# Reshaping a nanobody against a Martelella WYL domain protein

A methionine sits at the very tip of the target chain, its flexible, greasy side chain leading into a short loop and then a helix. The target is a WYL domain-containing protein from Martelella, possibly just one domain of it, and the binder is a 121-residue nanobody.

Target sequence: MTTFFQTMRLLWIDAAVQSEQALLRRADICQTFDISISQAALDLRQFQTAFPGRLEYDRSAKGYRAAAQSMPSFPECEPATIRTSTASIAIAKKRLDRAKGGAA

Starting nanobody: QVQLVESGGGLVQPGGSLRLSCAASGITFRIYDMGWYRQAPGKQRELVARSPSRGPPQYADSVKGRFTISRDNDKSTVYLQMNSLKPEDTAVYYCNIIEFDSATFTMSASWGQGTQVTVSS

Here is the predicted structure of the unmutated complex.
């Protein structure tokens, strides 16, 4: 079972790879959501456990792409809307965490 | 805890048909997707068909027109009707369920143990 914010990051991962030439790195997840590289790696593993065959690792580009002819994991969700909305929520969460001293 | 039991696999000749069933128990959320994946030796597990909680089913290009997914929500059971079977369809077929709790914005995935489908002369 995911947490709220992990579900949000999984939706973002699916949206981030939906354009034909999109490349997703763990650093992109870290920068977008202000999380550790270890947490980004856990998110990718959990995504691939739930949605096998959706992602493919490109060794030369050192990142993930949507596997050829794979189907979106969240087809009900519009990708640009998901990318924008989740990024905005991440910014708001970061501001709230700083106000509470809760950067843990 | 969600438990998934697949049945209906077996050995069939090319051109034949099989119907897979997957019964789920212990579902706790109202919104859930059910699906069938397959894994041939030496290959990644791949999506075959998905029946979302709402909306039309989705199919891999390799099975469109030959396979049909359906679900019986009263029995928490998903079916895969496989027609015009080919040797390339030989794989272990896995049922899965993805539960969504919109109140907490959480999700959980559960997998069956798999059922072997073999298409051979």

All structures and binding changes here were computed, and none was measured. Residues are numbered sequentially along each chain, without an antibody numbering scheme. Every swap was made in the binder and judged against the baseline, the best design up to that point.

## 1. Thr104 to Ser, Ser108 to Arg

Swapping Thr104 to Ser and Ser108 to Arg neither helped nor hurt predicted binding. In CDR3, position 104 still grazed the target's Phe4, and arginine leaned on the target's Met1 as serine had. With contacts essentially unchanged, the starting design remained the baseline.

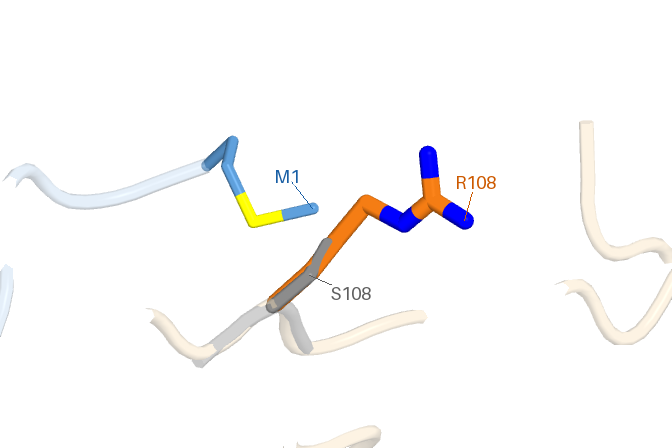
Ser108 to Arg beside the target's Met1, with the old side chain gray, the new one orange and target residues blue. Only one of the repeated predictions is pictured each time, with dashes for its possible hydrogen bonds; a bond that most other predictions lack is treated as absent in the text.

## 2. Arg50 to Gly, Pro52 to Ile

With Arg50 to Gly and Pro52 to Ile, predicted engagement was severely impaired, and the binder could not be placed reliably. In CDR2, Arg50 had hydrogen-bonded to the backbone of the target's Pro72, while the binder's Pro52 had no stable partner. Glycine cannot supply that side-chain bond, a plausible cause.

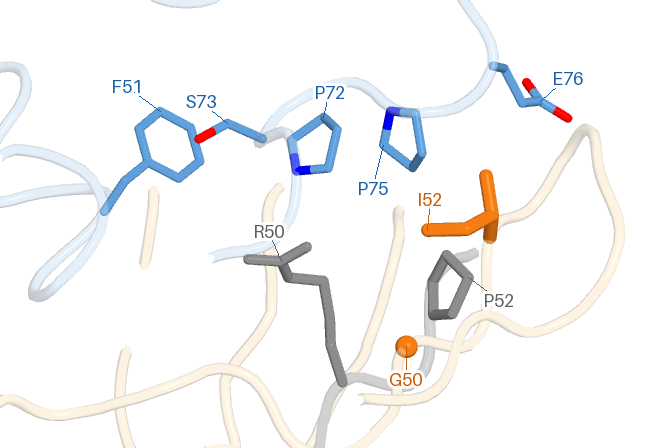
Arg50 to Gly and Pro52 to Ile near the target's Phe51, Pro72 and Pro75.

## 3. Phe105 to Thr, Thr106 to His

Phe105 to Thr and Thr106 to His yielded a far looser predicted binder, with no dependable docking. Phe105 had covered the target's helical Phe4, Thr7, Met8 and Leu11, and Thr106 had nestled against Met1, Thr2 and Thr3. Either shrinking the ring or enlarging its neighbor could have spoiled the fit.

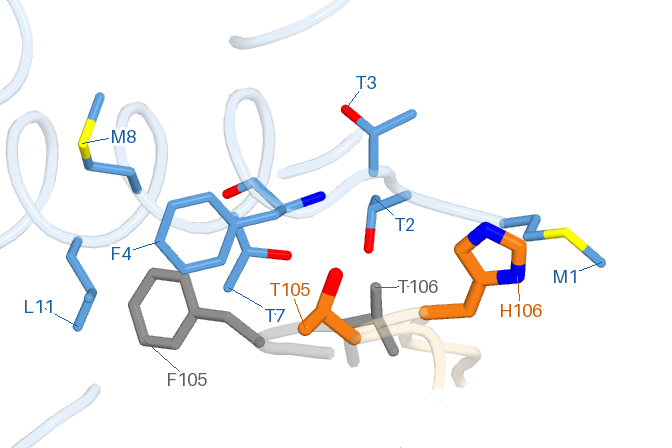
Phe105 to Thr and Thr106 to His beside the target's Met1 through Phe4, Thr7, Met8 and Leu11.

## 4. Arg54 to Ser, Met107 to Gln

My read on Arg54 to Ser with Met107 to Gln was a large loss in predicted affinity, with the binding position uncertain. Arg54 had only brushed the target's Glu76. Met107 had hydrogen-bonded to the target's Thr2 and lodged among Thr2, Thr7, Phe51 and Phe74, where a polar amide probably sits poorly.

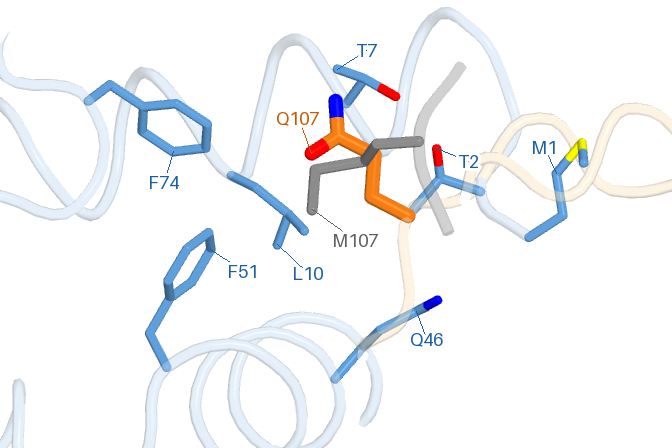
Met107 to Gln, laid onto the baseline pose, near the target's Thr2, Thr7, Phe51 and Phe74.

## 5. Arg54 to Lys, Phe105 to Tyr

Arg54 to Lys with Phe105 to Tyr brought predicted affinity down. Lysine lost the faint touch on the target's Glu76. Tyrosine kept the contact with the target's Phe4 and the backbone hydrogen bond to Thr7, but no longer pressed against Thr7, Met8 or Leu11. Its hydroxyl may not suit that largely nonpolar patch.

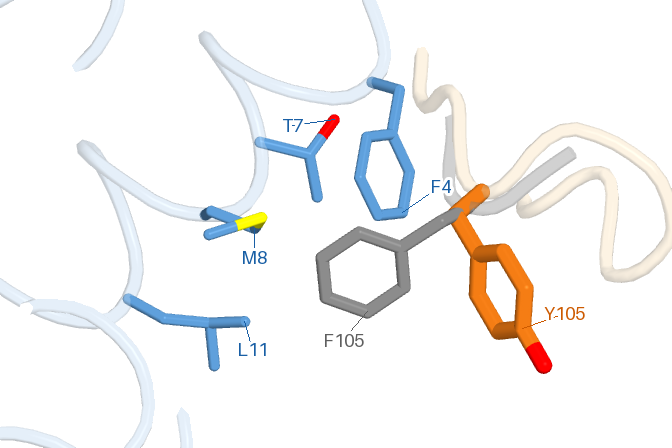
Phe105 to Tyr against the target's Phe4, Thr7, Met8 and Leu11.

## 6. Thr104 to Ile, Ser108 to Gly

For the Thr104 to Ile, Ser108 to Gly variant, modelled affinity declined. Isoleucine still only skimmed the target's Phe4, and glycine hardly reached Met1. The binder's Thr106 also slipped off Met1, and its Met107 stopped resting on Thr2, suggesting that glycine's flexibility loosened the loop.

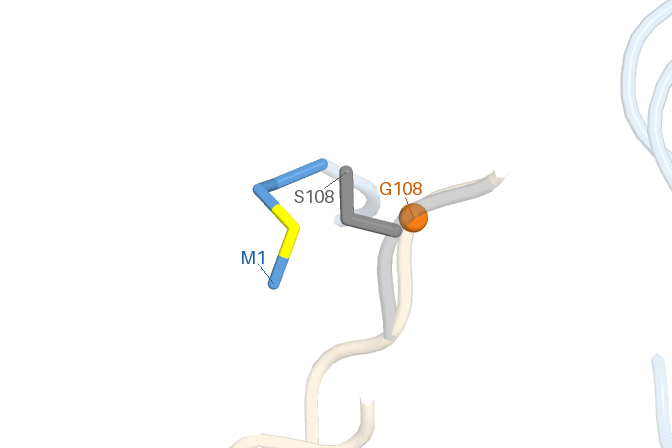
Ser108 to Gly next to the target's Met1.

## 7. Phe29 to Ile, Ser108 to Arg

Changing Phe29 to Ile and Ser108 to Arg hurt predicted binding badly, leaving no trustworthy complex. Phe29, in CDR1, and Ser108 had both touched the target's Met1. Since Arg108 was tolerated in variant 1, losing the aromatic ring is the likelier explanation.

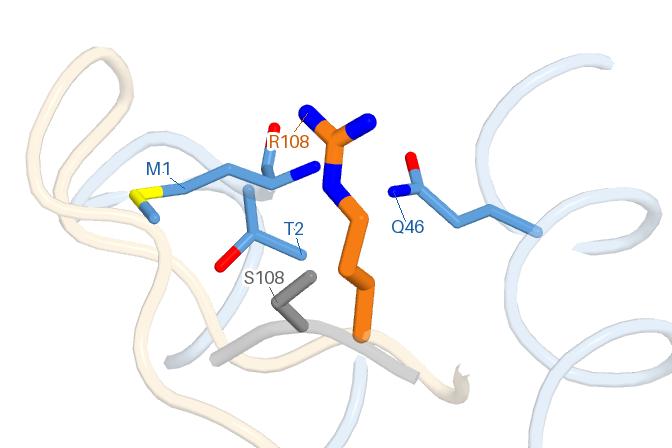
Ser108 to Arg, laid onto the baseline pose, near the target's Met1, Thr2 and Gln46.

## 8. Tyr59 to Arg, Phe105 to Ile

Once the binder took on Tyr59 to Arg and Phe105 to Ile, expected engagement fell sharply and its placement became unreliable. Tyr59, in CDR2, had only grazed the target's Met71. Isoleucine keeps position 105 hydrophobic, but may lack the reach to span the target's helix from Phe4 to Leu11.

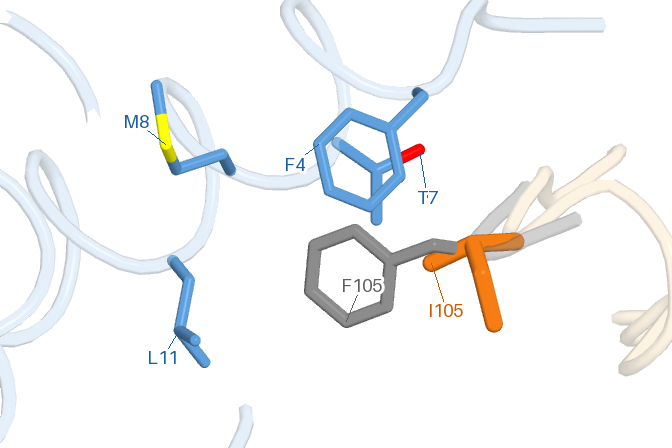
Tyr59's partner swap, Phe105 to Ile, beside the target's Phe4, Thr7, Met8 and Leu11.

## 9. Phe100 to Leu, Thr106 to Ser

Phe100 to Leu and Thr106 to Ser gave a looser predicted binder. Leucine lost a light touch on the target's Phe74. Serine kept Met1 and hydrogen-bonded to the Thr2 backbone, but gave up close packing with Thr2 and Thr3, while the binder's Met107 lost packing with Thr2 and Thr7. The new bond apparently could not repay that.

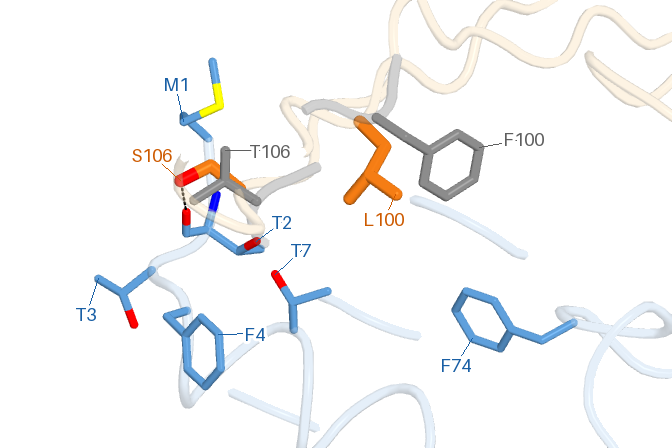
Thr106 to Ser and Phe100 to Leu near the target's Met1, Thr2, Thr3 and Phe74.

## 10. Pro52 to Tyr, Ala109 to Asp

Pro52 to Tyr with Ala109 to Asp read as a large loss in computed affinity, with no convincing docked arrangement. The proline had lacked a steady contact, but Ala109, in CDR3, had sat against the target's Ala50. A charged carboxylate may be costly against that small nonpolar side chain.

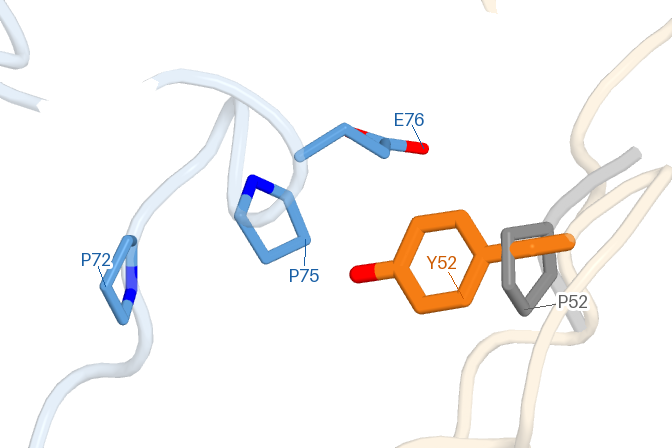
Pro52 to Tyr, laid onto the baseline pose, near the target's Pro72, Pro75 and Glu76.

## 11. Arg50 to Val, Tyr59 to Val

Arg50 to Val with Tyr59 to Val sent predicted affinity far down, and the complex became uncertain. Valine cannot reproduce arginine's hydrogen bond to the target's Pro72 backbone, which probably mattered more than Tyr59's glancing contact with Met71.

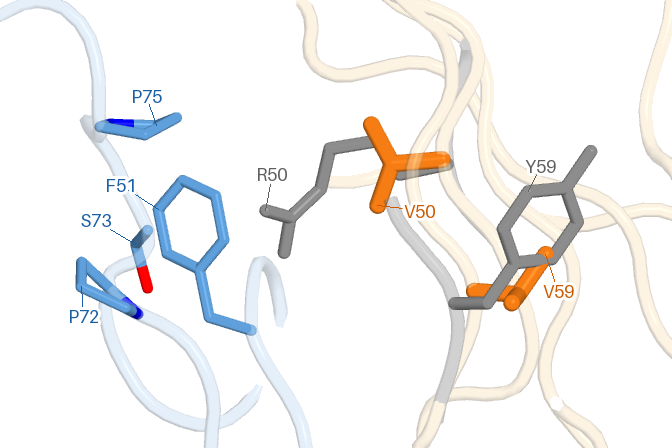
Arg50 to Val and Tyr59 to Val, laid onto the baseline pose, near the target's Phe51, Pro72, Ser73 and Pro75.

## 12. Pro52 to Tyr, Ser108 to Asp

For the Pro52 to Tyr, Ser108 to Asp variant, predicted affinity declined. Tyrosine newly reached the target's Pro75, and aspartate stayed against Met1 while adding a hydrogen bond to its backbone. These added contacts do not explain the drop.

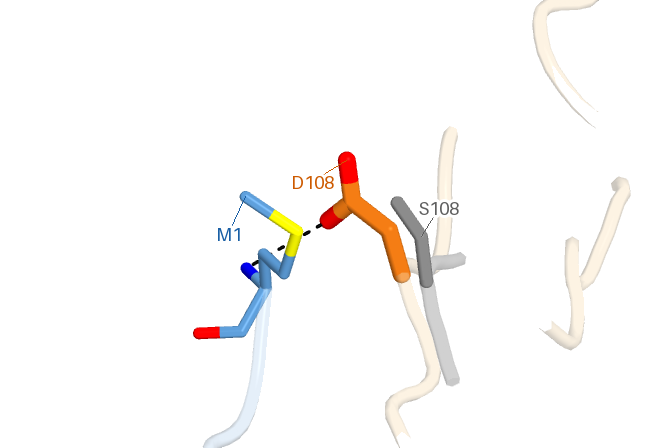
Ser108 to Asp beside the target's Met1.

## 13. Pro52 to Tyr, Tyr59 to Phe

Pairing Pro52 to Tyr with Tyr59 to Phe hurt modelled binding. Tyrosine again met the target's Pro75, while Phe59 lost the slight contact with Met71. Every variant carrying Tyr52 had fallen behind, hinting that the large ring had a cost, though it was never tested alone.

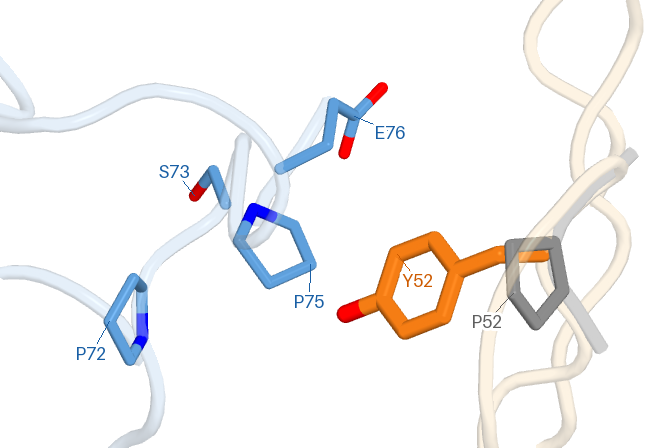
Pro52 to Tyr near the target's Pro72, Ser73, Pro75 and Glu76.

## 14. Phe29 to Gln, Met107 to Tyr

With Phe29 to Gln and Met107 to Tyr, predicted engagement was greatly impaired, and no reliable binding position emerged. Glutamine removed the ring that had rested on the target's Met1. Tyrosine may be too bulky and rigid for the space methionine filled beside the target's Phe51 and Phe74.

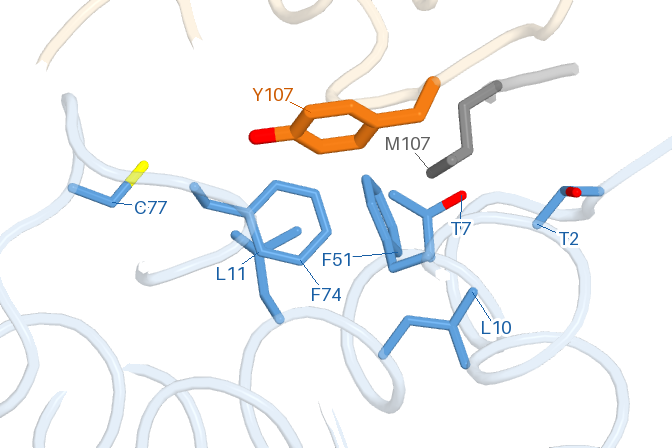
Met107 to Tyr among the target's Thr2, Thr7, Phe51 and Phe74.

## 15. Tyr59 to Trp, Ile98 to Phe

Tyr59 to Trp and Ile98 to Phe yielded a much looser predicted binder that could not be docked with confidence. Ile98, in CDR3, had fitted against the target's Phe51, and Tyr59 had skimmed Met71. Both swaps added bulk, so crowding is a reasonable guess.

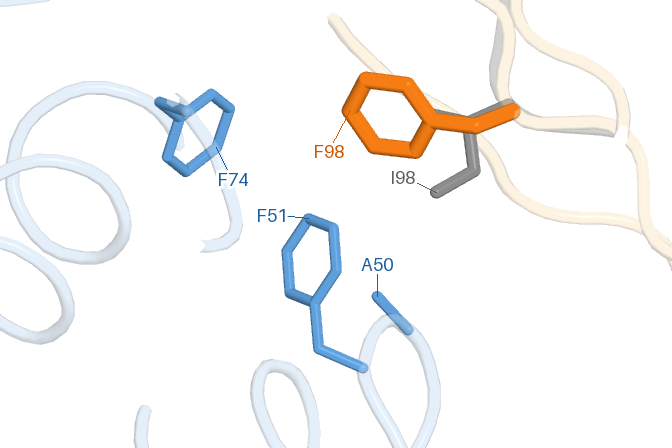
Ile98 to Phe beside the target's Ala50, Phe51 and Phe74.

## 16. Arg50 to Ser, Thr104 to Asn

My read on Arg50 to Ser with Thr104 to Asn was a steep loss in predicted affinity, with the docking unresolved. Thr104 had only brushed the target's Phe4, whereas serine is probably too short to replace arginine's bond to Pro72. Every variant lacking Arg50 had fared similarly, pointing to that long hydrogen-bond donor.

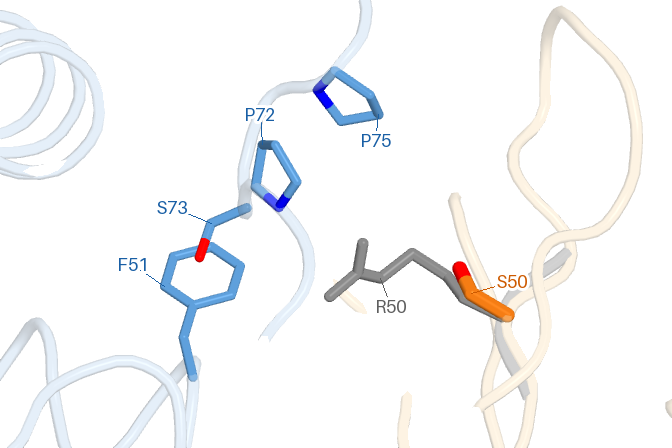
Arg50 to Ser, laid onto the baseline pose, near the target's Phe51, Pro72, Ser73 and Pro75.

## 17. Pro52 to Leu, Arg54 to Ser

Pro52 to Leu with Arg54 to Ser pushed predicted affinity up, making this the new baseline. Leucine settled against the target's Pro75, and serine gave up the faint Glu76 contact. The binder's Gln58 left Pro75 to hydrogen-bond with the Pro72 backbone, and its Arg50 gained a bond to the Ser73 backbone.

Tyrosine had also reached Pro75, so this rearrangement may have mattered more than that contact alone. The tolerance of Ser54 here also points to Gln107 as the trouble in variant 4.

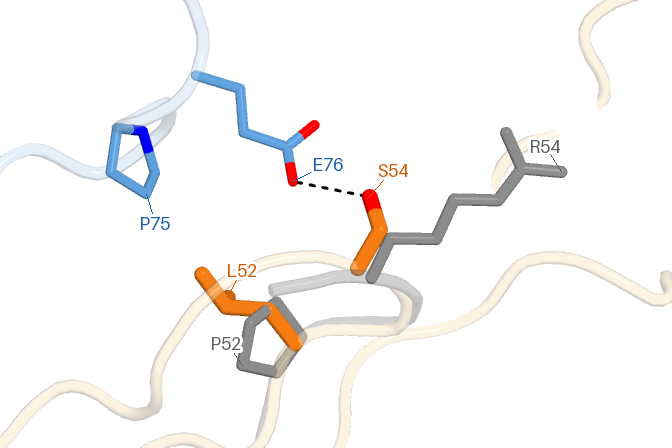
Pro52 to Leu and Arg54 to Ser beside the target's Pro75 and Glu76.

## 18. Gly55 to Ser, Pro57 to Asp

For the Gly55 to Ser, Pro57 to Asp variant, predicted affinity improved over the new baseline, and both swaps were kept. Neither original CDR2 residue had held a steady contact. Serine now lay against the target's Glu76 and hydrogen-bonded to it, a natural pairing of hydroxyl and carboxylate. Asp57 found no partner, though it may have influenced the loop's shape.

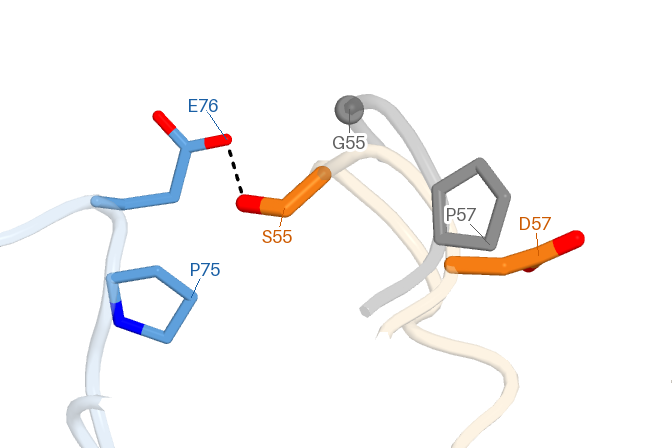
Gly55 to Ser and Pro57 to Asp near the target's Pro75 and Glu76.

## What this target wants

Variant 18 was the best overall, carrying Pro52 to Leu, Arg54 to Ser, Gly55 to Ser and Pro57 to Asp. Its predicted binding was far better than the start's, with a moderately confident interface.

Final nanobody: QVQLVESGGGLVQPGGSLRLSCAASGITFRIYDMGWYRQAPGKQRELVARSLSSSPDQYADSVKGRFTISRDNDKSTVYLQMNSLKPEDTAVYYCNIIEFDSATFTMSASWGQGTQVTVSS

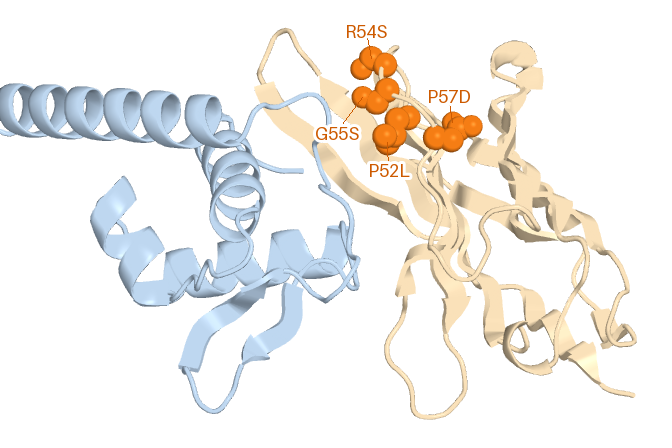
The final complex, with the target pale blue, the binder pale orange and side chains that differ from the start as orange spheres.

Because swaps came in pairs, single-residue lessons are inferences. The predictions favored leaving the CDR3 core intact: phenylalanine at 105 against the target's first helix, threonine at 106 along its N-terminus, flexible methionine at 107 beside its Phe51 and Phe74, and compact nonpolar Ile98 and Ala109 by its Ala50. Framework residues Tyr37, Arg45 and Trp111, never varied, rested on the target's Pro52.

In CDR2, the predictions favored long hydrogen-bond donors, Arg50 and Gln58, for the target's backbone at Ser73 and Pro72. They also favored leucine at 52 against the target's Pro75 and a small hydroxyl at 55 for its Glu76.

They argued against shortening Arg50, replacing Phe29 or Phe105, putting a polar amide or bulky ring at 107, and adding bulk at 98 or charge at 109. Tyrosine at 52 and glycine or aspartate at 108 also appeared only in weaker predicted binders.